# Designing a minibinder for a bacterial NIPSNAP domain

Target, a bacterial NIPSNAP domain-containing protein: MDVQFGKLGAALEIIKEWGAEKKKSSGFAKSTGGVVYTGYIGVSAAHIVDEYVFNSLDEFEKALADMAQPQFKPFAERMAQVIIPGTQKWQIFKIIG

Starting design, an 80-residue minibinder: SSKFMKALRKVFRRADGDDGEIVITNGNVTPEEVERRFARRRARSRSRSRSRGRARKYEALPLESPEEAQEFQEFLSRLA

The two are predicted to dock like this:
């Protein structure tokens, strides 16, 4: 996802706070995710990559349902103020092994 | 729960059964890069008989329209 000009620091702080709440009170506590990459794309936007690993679809489904809890809504609203709309696109992979 | 989770389970069962770890990312990465990242994270926790997994990209379920594809991305956007 891409961040508005001059707002990368704000976005990273939101992600840090949100991640702490996810680990504290959701199915994300069992994930090995939360890896954040930053990169410079073009002249005005920073690019953020966020990635999670779950042990099963059941754990993924629970984590996703837990994001509906009211304590997470303010984080989603704050992120919406700093990202460039339409630049977030999720991919899902199954690890075969 | 949602129709998207049911469809996702169906695709995963078709491919290689129900079991397996799931990688969710908002990066534009190849399956090979996911396998390298996954292997690095799991190297200490895996048995010697399996030091790497292979990844298969499941970016979208069998979706009939662009509107359904957009609804799926909005469903996943709860992640961050």

The binder's strand 1 (residues 21–26) pairs through its backbone with two target strands, D50–F54 and Q91–I95. Binder helix 1 lies against target L57, F60 and E61, helix 2 sits over target E51 and F93, and helix 3 reaches target L64 and W90. Every structure and outcome here comes from computational prediction, and no binding was measured.

Each candidate is compared with the working design, the best so far. Changed residues belong to the binder, and the residues they touch belong to the target.

## Helices, loops and strands around the site

Problem: R41 in helix 2 forms a salt bridge with target E51, while loop residue A55 has no steady contact. What does R41K/A55W do?

Solution: Predicted binding stays about the same, so the starting design remains. K41 loses the bridge, W55 packs on target F93, and binder P31 loses contact with that ring. Gains and losses may cancel.

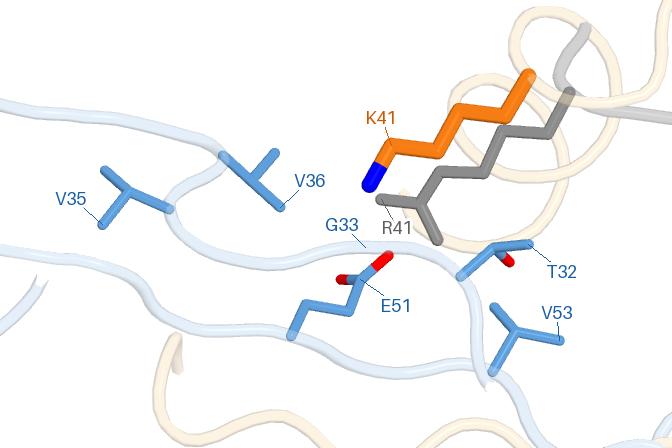
R41K near target E51 and V53, with the old side chain gray, the new one orange and target residues blue. The close-ups each come from a single predicted structure, whose polar contacts are dashed; the text goes by what most predictions agree on, which may be fewer bonds.

Problem: Loop residue G17 makes a backbone hydrogen bond to target K94, and R78 in helix 3 grazes W18, L64 and M67. How does G17P/R78L fare?

Solution: It is predicted to bind about as well and is not adopted. L78 packs on target M67. P17 loses its bond, but binder D16 forms one to K94, perhaps compensating.

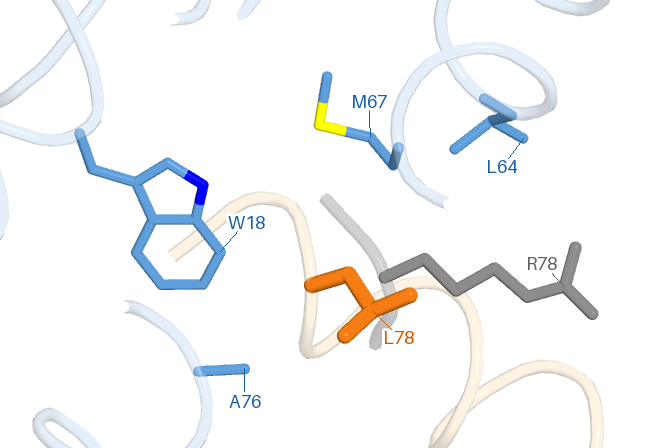
R78L beside target W18, L64 and M67.

Problem: Loop residue R56 barely reaches target I96. L79 in helix 3 packs against F28, L64 and W90, and its backbone bonds to K22. What follows from R56M/L79D?

Solution: The pair is predicted to impair binding and is dropped. The model cannot place this binder reliably, so its contacts are unknown. A charged aspartate among hydrophobic side chains is a plausible cause, though untested alone.

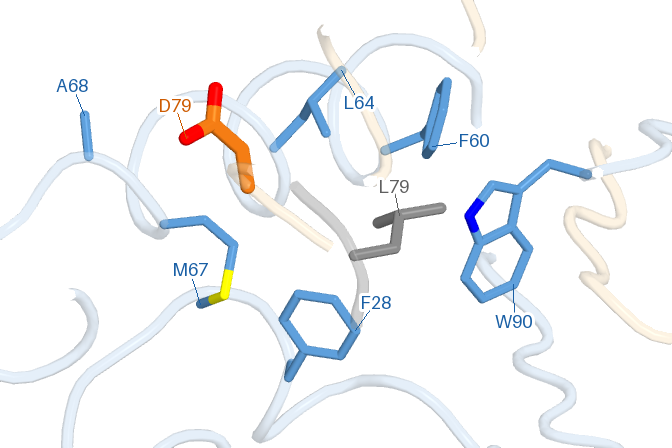
L79D laid onto the earlier design's pose, near target F28, L64 and W90.

Problem: T25 in strand 1 packs on target E51 and F93 and pairs with Q91. Y58 in strand 2 skims F93 and K94. What is expected of T25V/Y58V?

Solution: It is predicted to bind better and becomes the working design. V25 keeps the threonine's contacts, and V58 packs on target F93. Valine favors strands and offers the ring a nonpolar surface, which may help at either position.

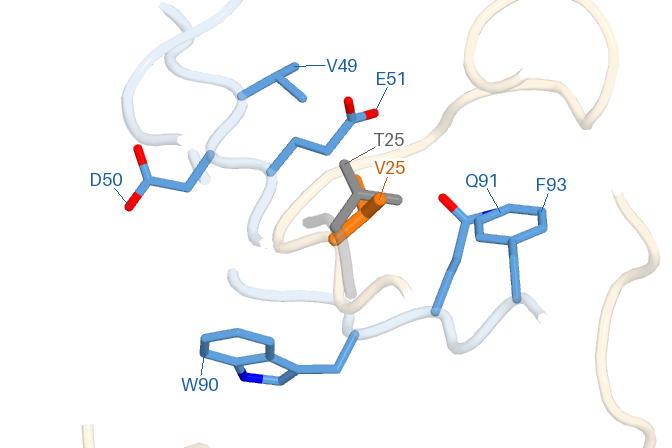
T25V among target E51, Q91 and F93.

## Strand 1 and the flanking helices

Problem: Loop residue G20 lies loosely against target N55, S56, K94 and I95. E21 in strand 1 packs on V53, F54, N55 and I95 and pairs with I95. How does G20N/E21I compare?

Solution: It is predicted to bind much more weakly and is discarded. N20 gains a backbone bond with target S56, but I21 retains only packing on I95, and binder G17 and D19 release K94. Replacing a flexible glycine beside a newly branched residue may distort the turn.

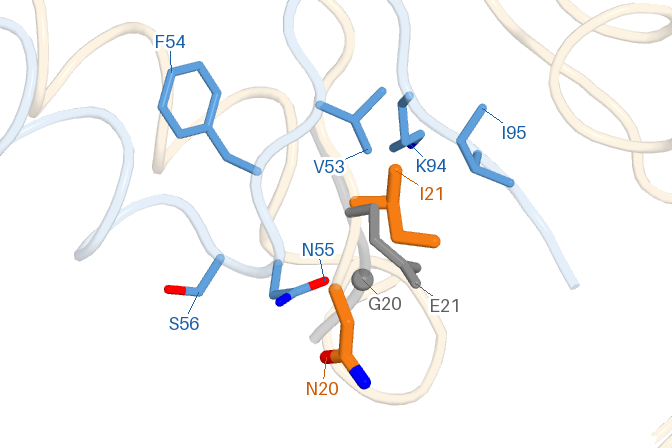
G20N/E21I near target V53, N55, S56 and I95.

Problem: F12 in helix 1 packs on target L57 and K94, with a backbone bond to K94. E21 lies along V53–N55 and I95. What does F12L/E21N do?

Solution: It is predicted to weaken binding and is set aside. N21 keeps its pairing and adds hydrogen bonds to target F54 and N55. L12 touches L57 and F60, but binder M5 and L8 both lose L57. The smaller side chain may reseat helix 1 less favorably.

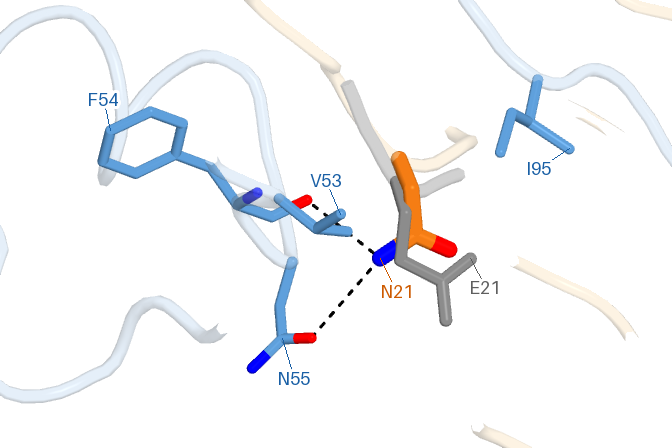
E21N beside target V53, F54, N55 and I95.

Problem: I24 in strand 1 pairs with target Y52 and packs on F54, F60, W90 and I92. The terminal A80 touches W90. What happens with I24L/A80V?

Solution: Predicted binding hardly moves, and the working design stands. L24 keeps its pairing and its hold on target F60 and W90 but loses F54 and I92, while V80 adds M67. The effects may offset each other.

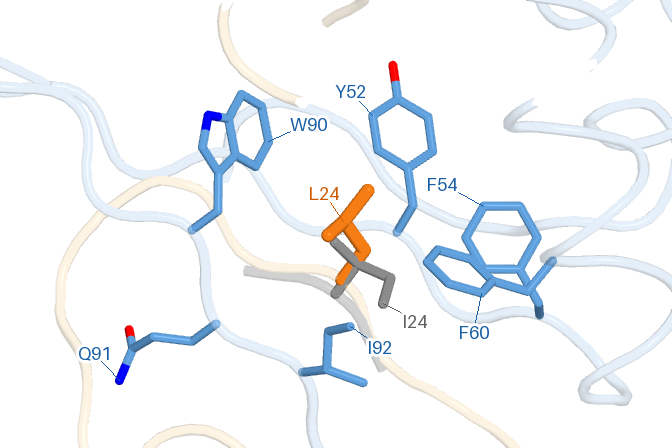
I24L among target F54, F60, W90 and I92.

Problem: M5 in helix 1 packs on target L57, F60 and E61, and R41 now rests on T32. What is the effect of M5A/R41Q?

Solution: The candidate is predicted to bind worse and is not kept. A5 only brushes target E61, and Q41 has no steady contact. Alanine is probably too short to cover the patch that methionine reaches.

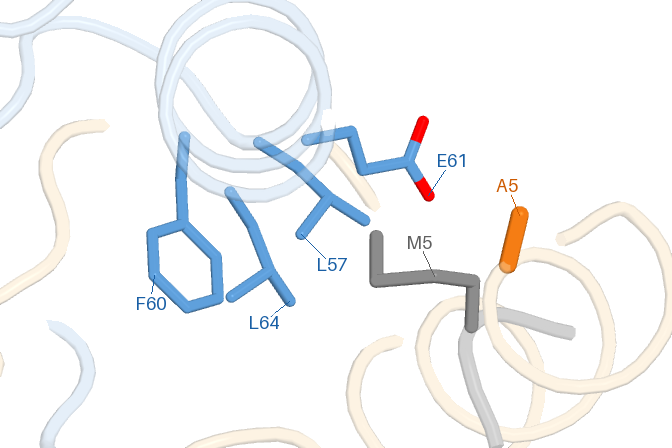
M5A facing target L57, F60 and E61.

Problem: Loop residue N28 makes slight contact with target Q91, and A80 touches W90. How does N28E/A80V fare?

Solution: It is predicted to bind more tightly and is carried forward. E28 forms a salt bridge with target K89, and V80 packs on M1, W18, Q88 and W90. Since A80V brought no net gain alongside I24L, the charge pair may matter, but neither change is isolated.

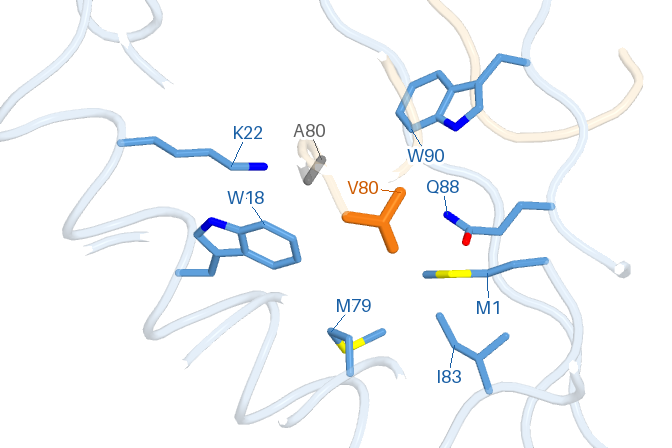
A80V near target M1, W18, Q88 and W90, with the old binder laid onto the new pose.

## The face around target F93 and I95

Problem: P31 in helix 2 and A60 in strand 2 both pack on target F93. What does P31S/A60V do?

Solution: It is predicted to impair binding severely and is dropped. Both new residues still touch target F93, so the local contacts do not explain the result. Binder E21 loses packing on V53 and F54, and I22 on L57, hinting at a wider shift.

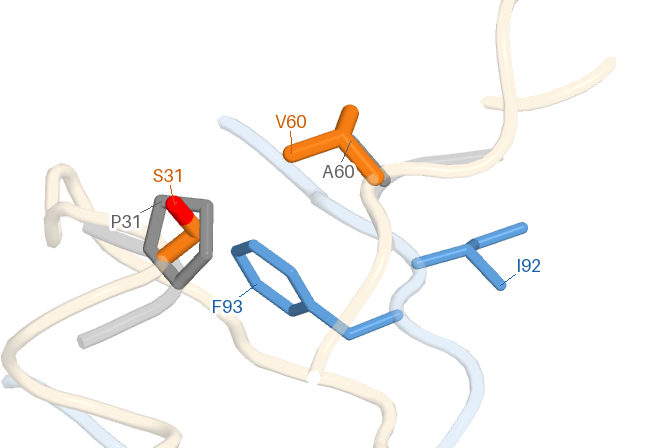
P31S/A60V beside target I92 and F93.

Problem: Loop residue D16 packs on target I96, and V58 on F93. What follows from D16I/V58D?

Solution: The pair is predicted to bind far worse and is discarded. No reliable pose emerges. Aspartate suits neither a strand nor an aromatic neighbor, making V58D a reasonable suspect, though D16I may contribute.

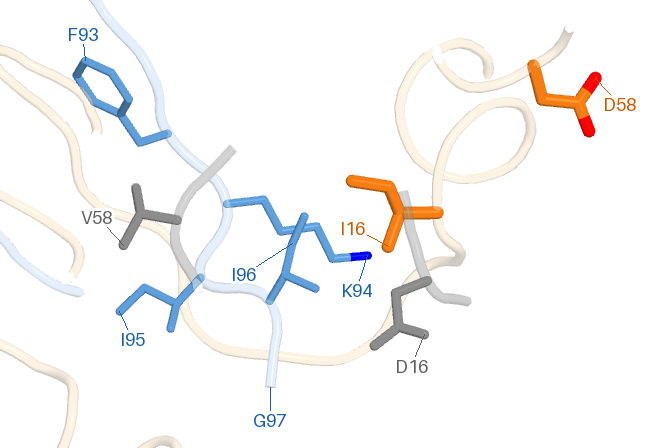
D16I/V58D near target F93, K94 and I96.

Problem: E21 packs along target V53–N55 and pairs with I95. R56 now packs on I95 and G97 and bonds to the backbone of I96 and G97. How does E21D/R56H compare?

Solution: Predicted binding is similar, so the working design stays. D21 keeps the pairing and its packing on target V53 and I95, while H56 retains only I95. The arginine's hydrogen bonds appear dispensable.

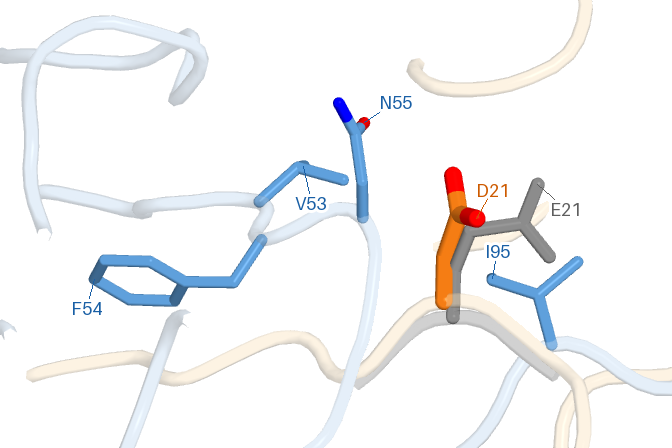
E21D beside target V53, F54, N55 and I95.

## Helix 1 and the paired strands

Problem: M5 covers target L57, F60 and E61, and the G17 backbone bonds to K94. What is expected of M5Q/G17S?

Solution: It is predicted to weaken binding greatly and is not adopted. S17 keeps its bond, but Q5 barely reaches target E61, and binder L8 loses I92. Glutamine is about as long as methionine, so nonpolar character probably matters as well as reach.

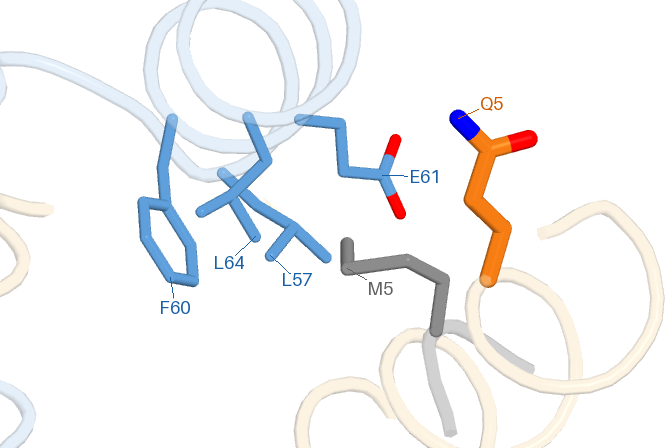
M5Q facing target L57, F60 and E61.

Problem: F4 in helix 1 packs on target I92. N26 in strand 1 pairs with D50 and touches W90. What does F4E/N26H do?

Solution: It is predicted to bind much worse and is set aside. H26 keeps its contacts and adds target M1 and Q88, but E4 has no steady partner. Trading an aromatic ring for a charge beside I92 may be the cost, although histidine could also crowd its site.

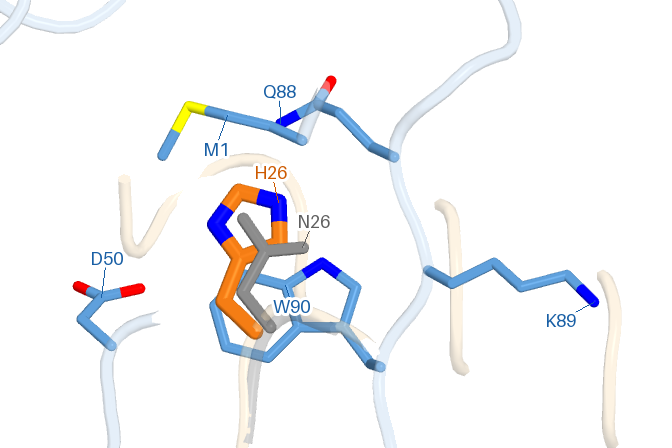
N26H among target M1, D50, Q88 and W90.

Problem: Loop residue A15 makes a backbone bond to target K94. I24 pairs with Y52 and packs on Y52, F54, F60 and W90. How does A15R/I24V fare?

Solution: It is predicted to bind far more weakly and is dropped. R15 loses the bond, and binder D16 loses target I96. V24 stays paired and touches F54, F60, W90 and I92. A bulky positive residue near K94 may disturb the loop, or valine may underfill its pocket.

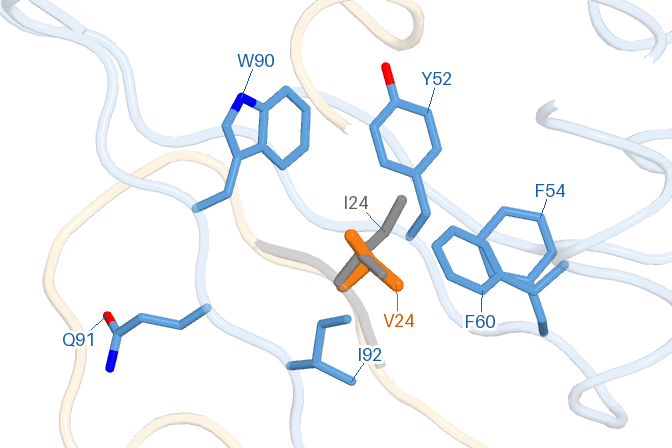
I24V among target Y52, F54, F60 and W90.

Problem: E59 in strand 2 pairs with target K94 and packs on I96. L76 in helix 3 packs on F60, L64 and W90, with a backbone bond to W90. What follows from E59V/L76M?

Solution: The pair is predicted to strengthen binding and becomes the working design. V59 keeps the same contacts, and M76 packs on target L64 and W90. Binder I24 gains F28, while N26 and S77 bond to Q88. Valine plausibly suits both the strand and I96 better than glutamate, and flexible methionine may let its neighbors settle.

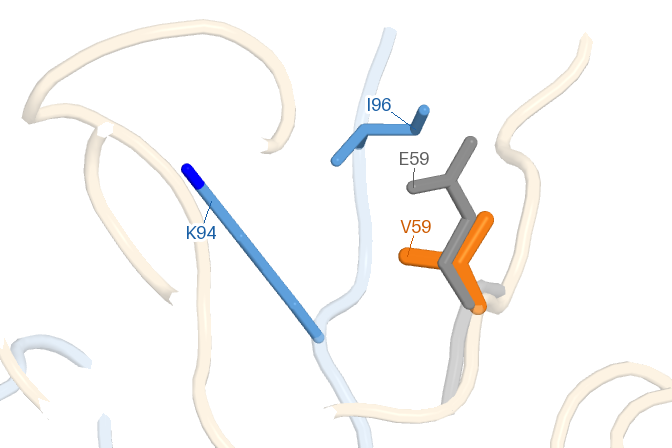
E59V beside target K94 and I96.

Problem: R9 in helix 1 packs on target L57 and forms salt bridges with D58 and E61. E28 bridges to K89. What is the effect of R9M/E28D?

Solution: Predicted binding is essentially unchanged, and the candidate is not kept. M9 holds target L57 without the bridges, and D28 preserves the link to K89. The charge at position 9 seems to add little.

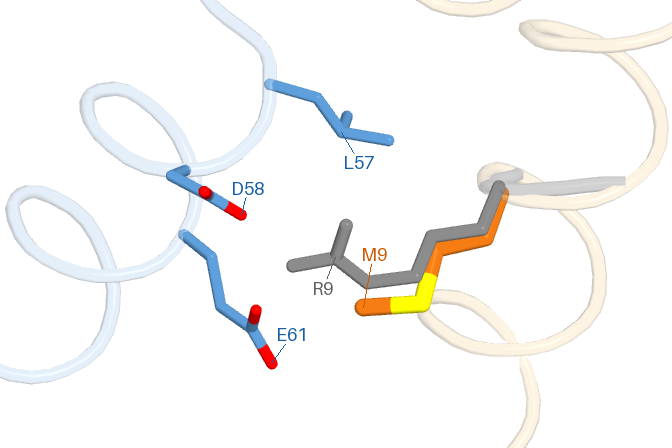
R9M near target L57, D58 and E61.

Problem: M5 packs on target L57, F60 and E61, and its helix neighbor L8 on L57, F60 and I92. How does M5R/L8M compare?

Solution: It is predicted to impair binding sharply and is discarded. R5 only grazes target E61 and A65, and M8 keeps just I92. Both lose L57 and F60, suggesting that a possible charge match with E61 cannot replace hydrophobic packing.

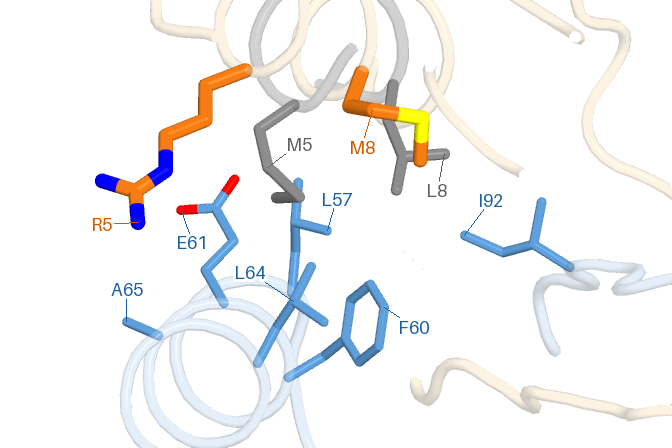
M5R/L8M near target L57, F60, E61 and I92.

Problem: The A15 backbone bonds to target K94. R56 packs on I95 and G97 and bonds to the backbone of I95–G97. What does A15G/R56F do?

Solution: It is predicted to bind about equally well, leaving the working design in place. G15 keeps its bond, and F56 keeps the packing without the hydrogen bonds. A small residue at 15 and packing at 56 appear sufficient.

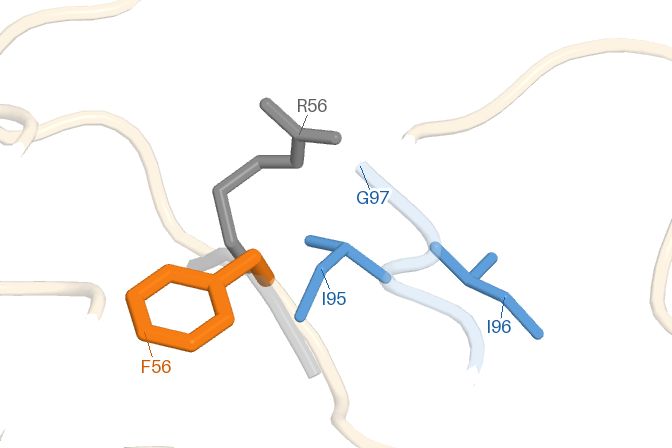
R56F beside target I95, I96 and G97.

## The assembled interface

The best design carries T25V/N28E/Y58V/E59V/L76M/A80V. It is predicted to bind far better than the starting design, and its interface is modelled with confidence.

Final sequence: SSKFMKALRKVFRRADGDDGEIVIVNGEVTPEEVERRFARRRARSRSRSRSRGRARKVVALPLESPEEAQEFQEFMSRLV

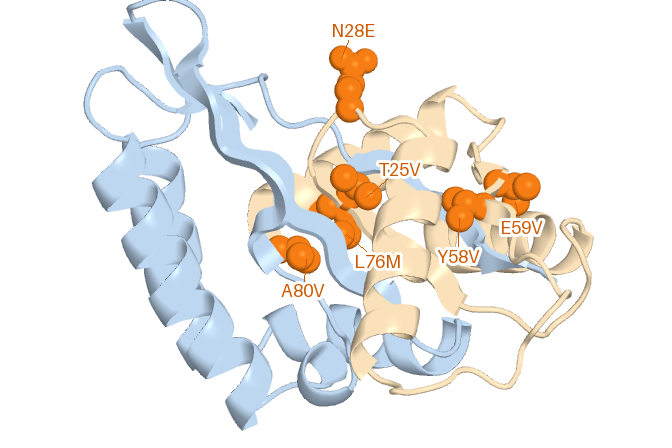
The final complex, with the target pale blue, the binder pale orange and side chains that differ from the start as orange spheres.

## What this target wants

Because the changes came in pairs, preferences at single positions are inferences. The predictions favor a binder that extends the target's strands, with residues 21–26 paired between target D50–F54 and Q91–I95, and residues 57–61 running along I92–I96. Valine at binder 25, 58 and 59 suits the surface around target F93 and I96. Isoleucine, or perhaps leucine, at 24 fits against target F60 and W90.

The target's L57, F60, L64 and I92 favor large nonpolar side chains on helix 1, especially M5 with F4, L8 and F12. Binder M76 and V80 cover the area around target W90, and an acidic residue at 28 complements target K89. Binder positions 9, 41 and 56 appear more tolerant.

The predictions argue against short or polar residues at binder 5 and acidic ones at 4, 58 or 79. They also favor keeping position 15 small, leaving G20, P31 and A60 alone, and retaining an acidic residue at 21. New polar contacts are not expected to rescue a design that gives up its hydrophobic packing or strand pairing.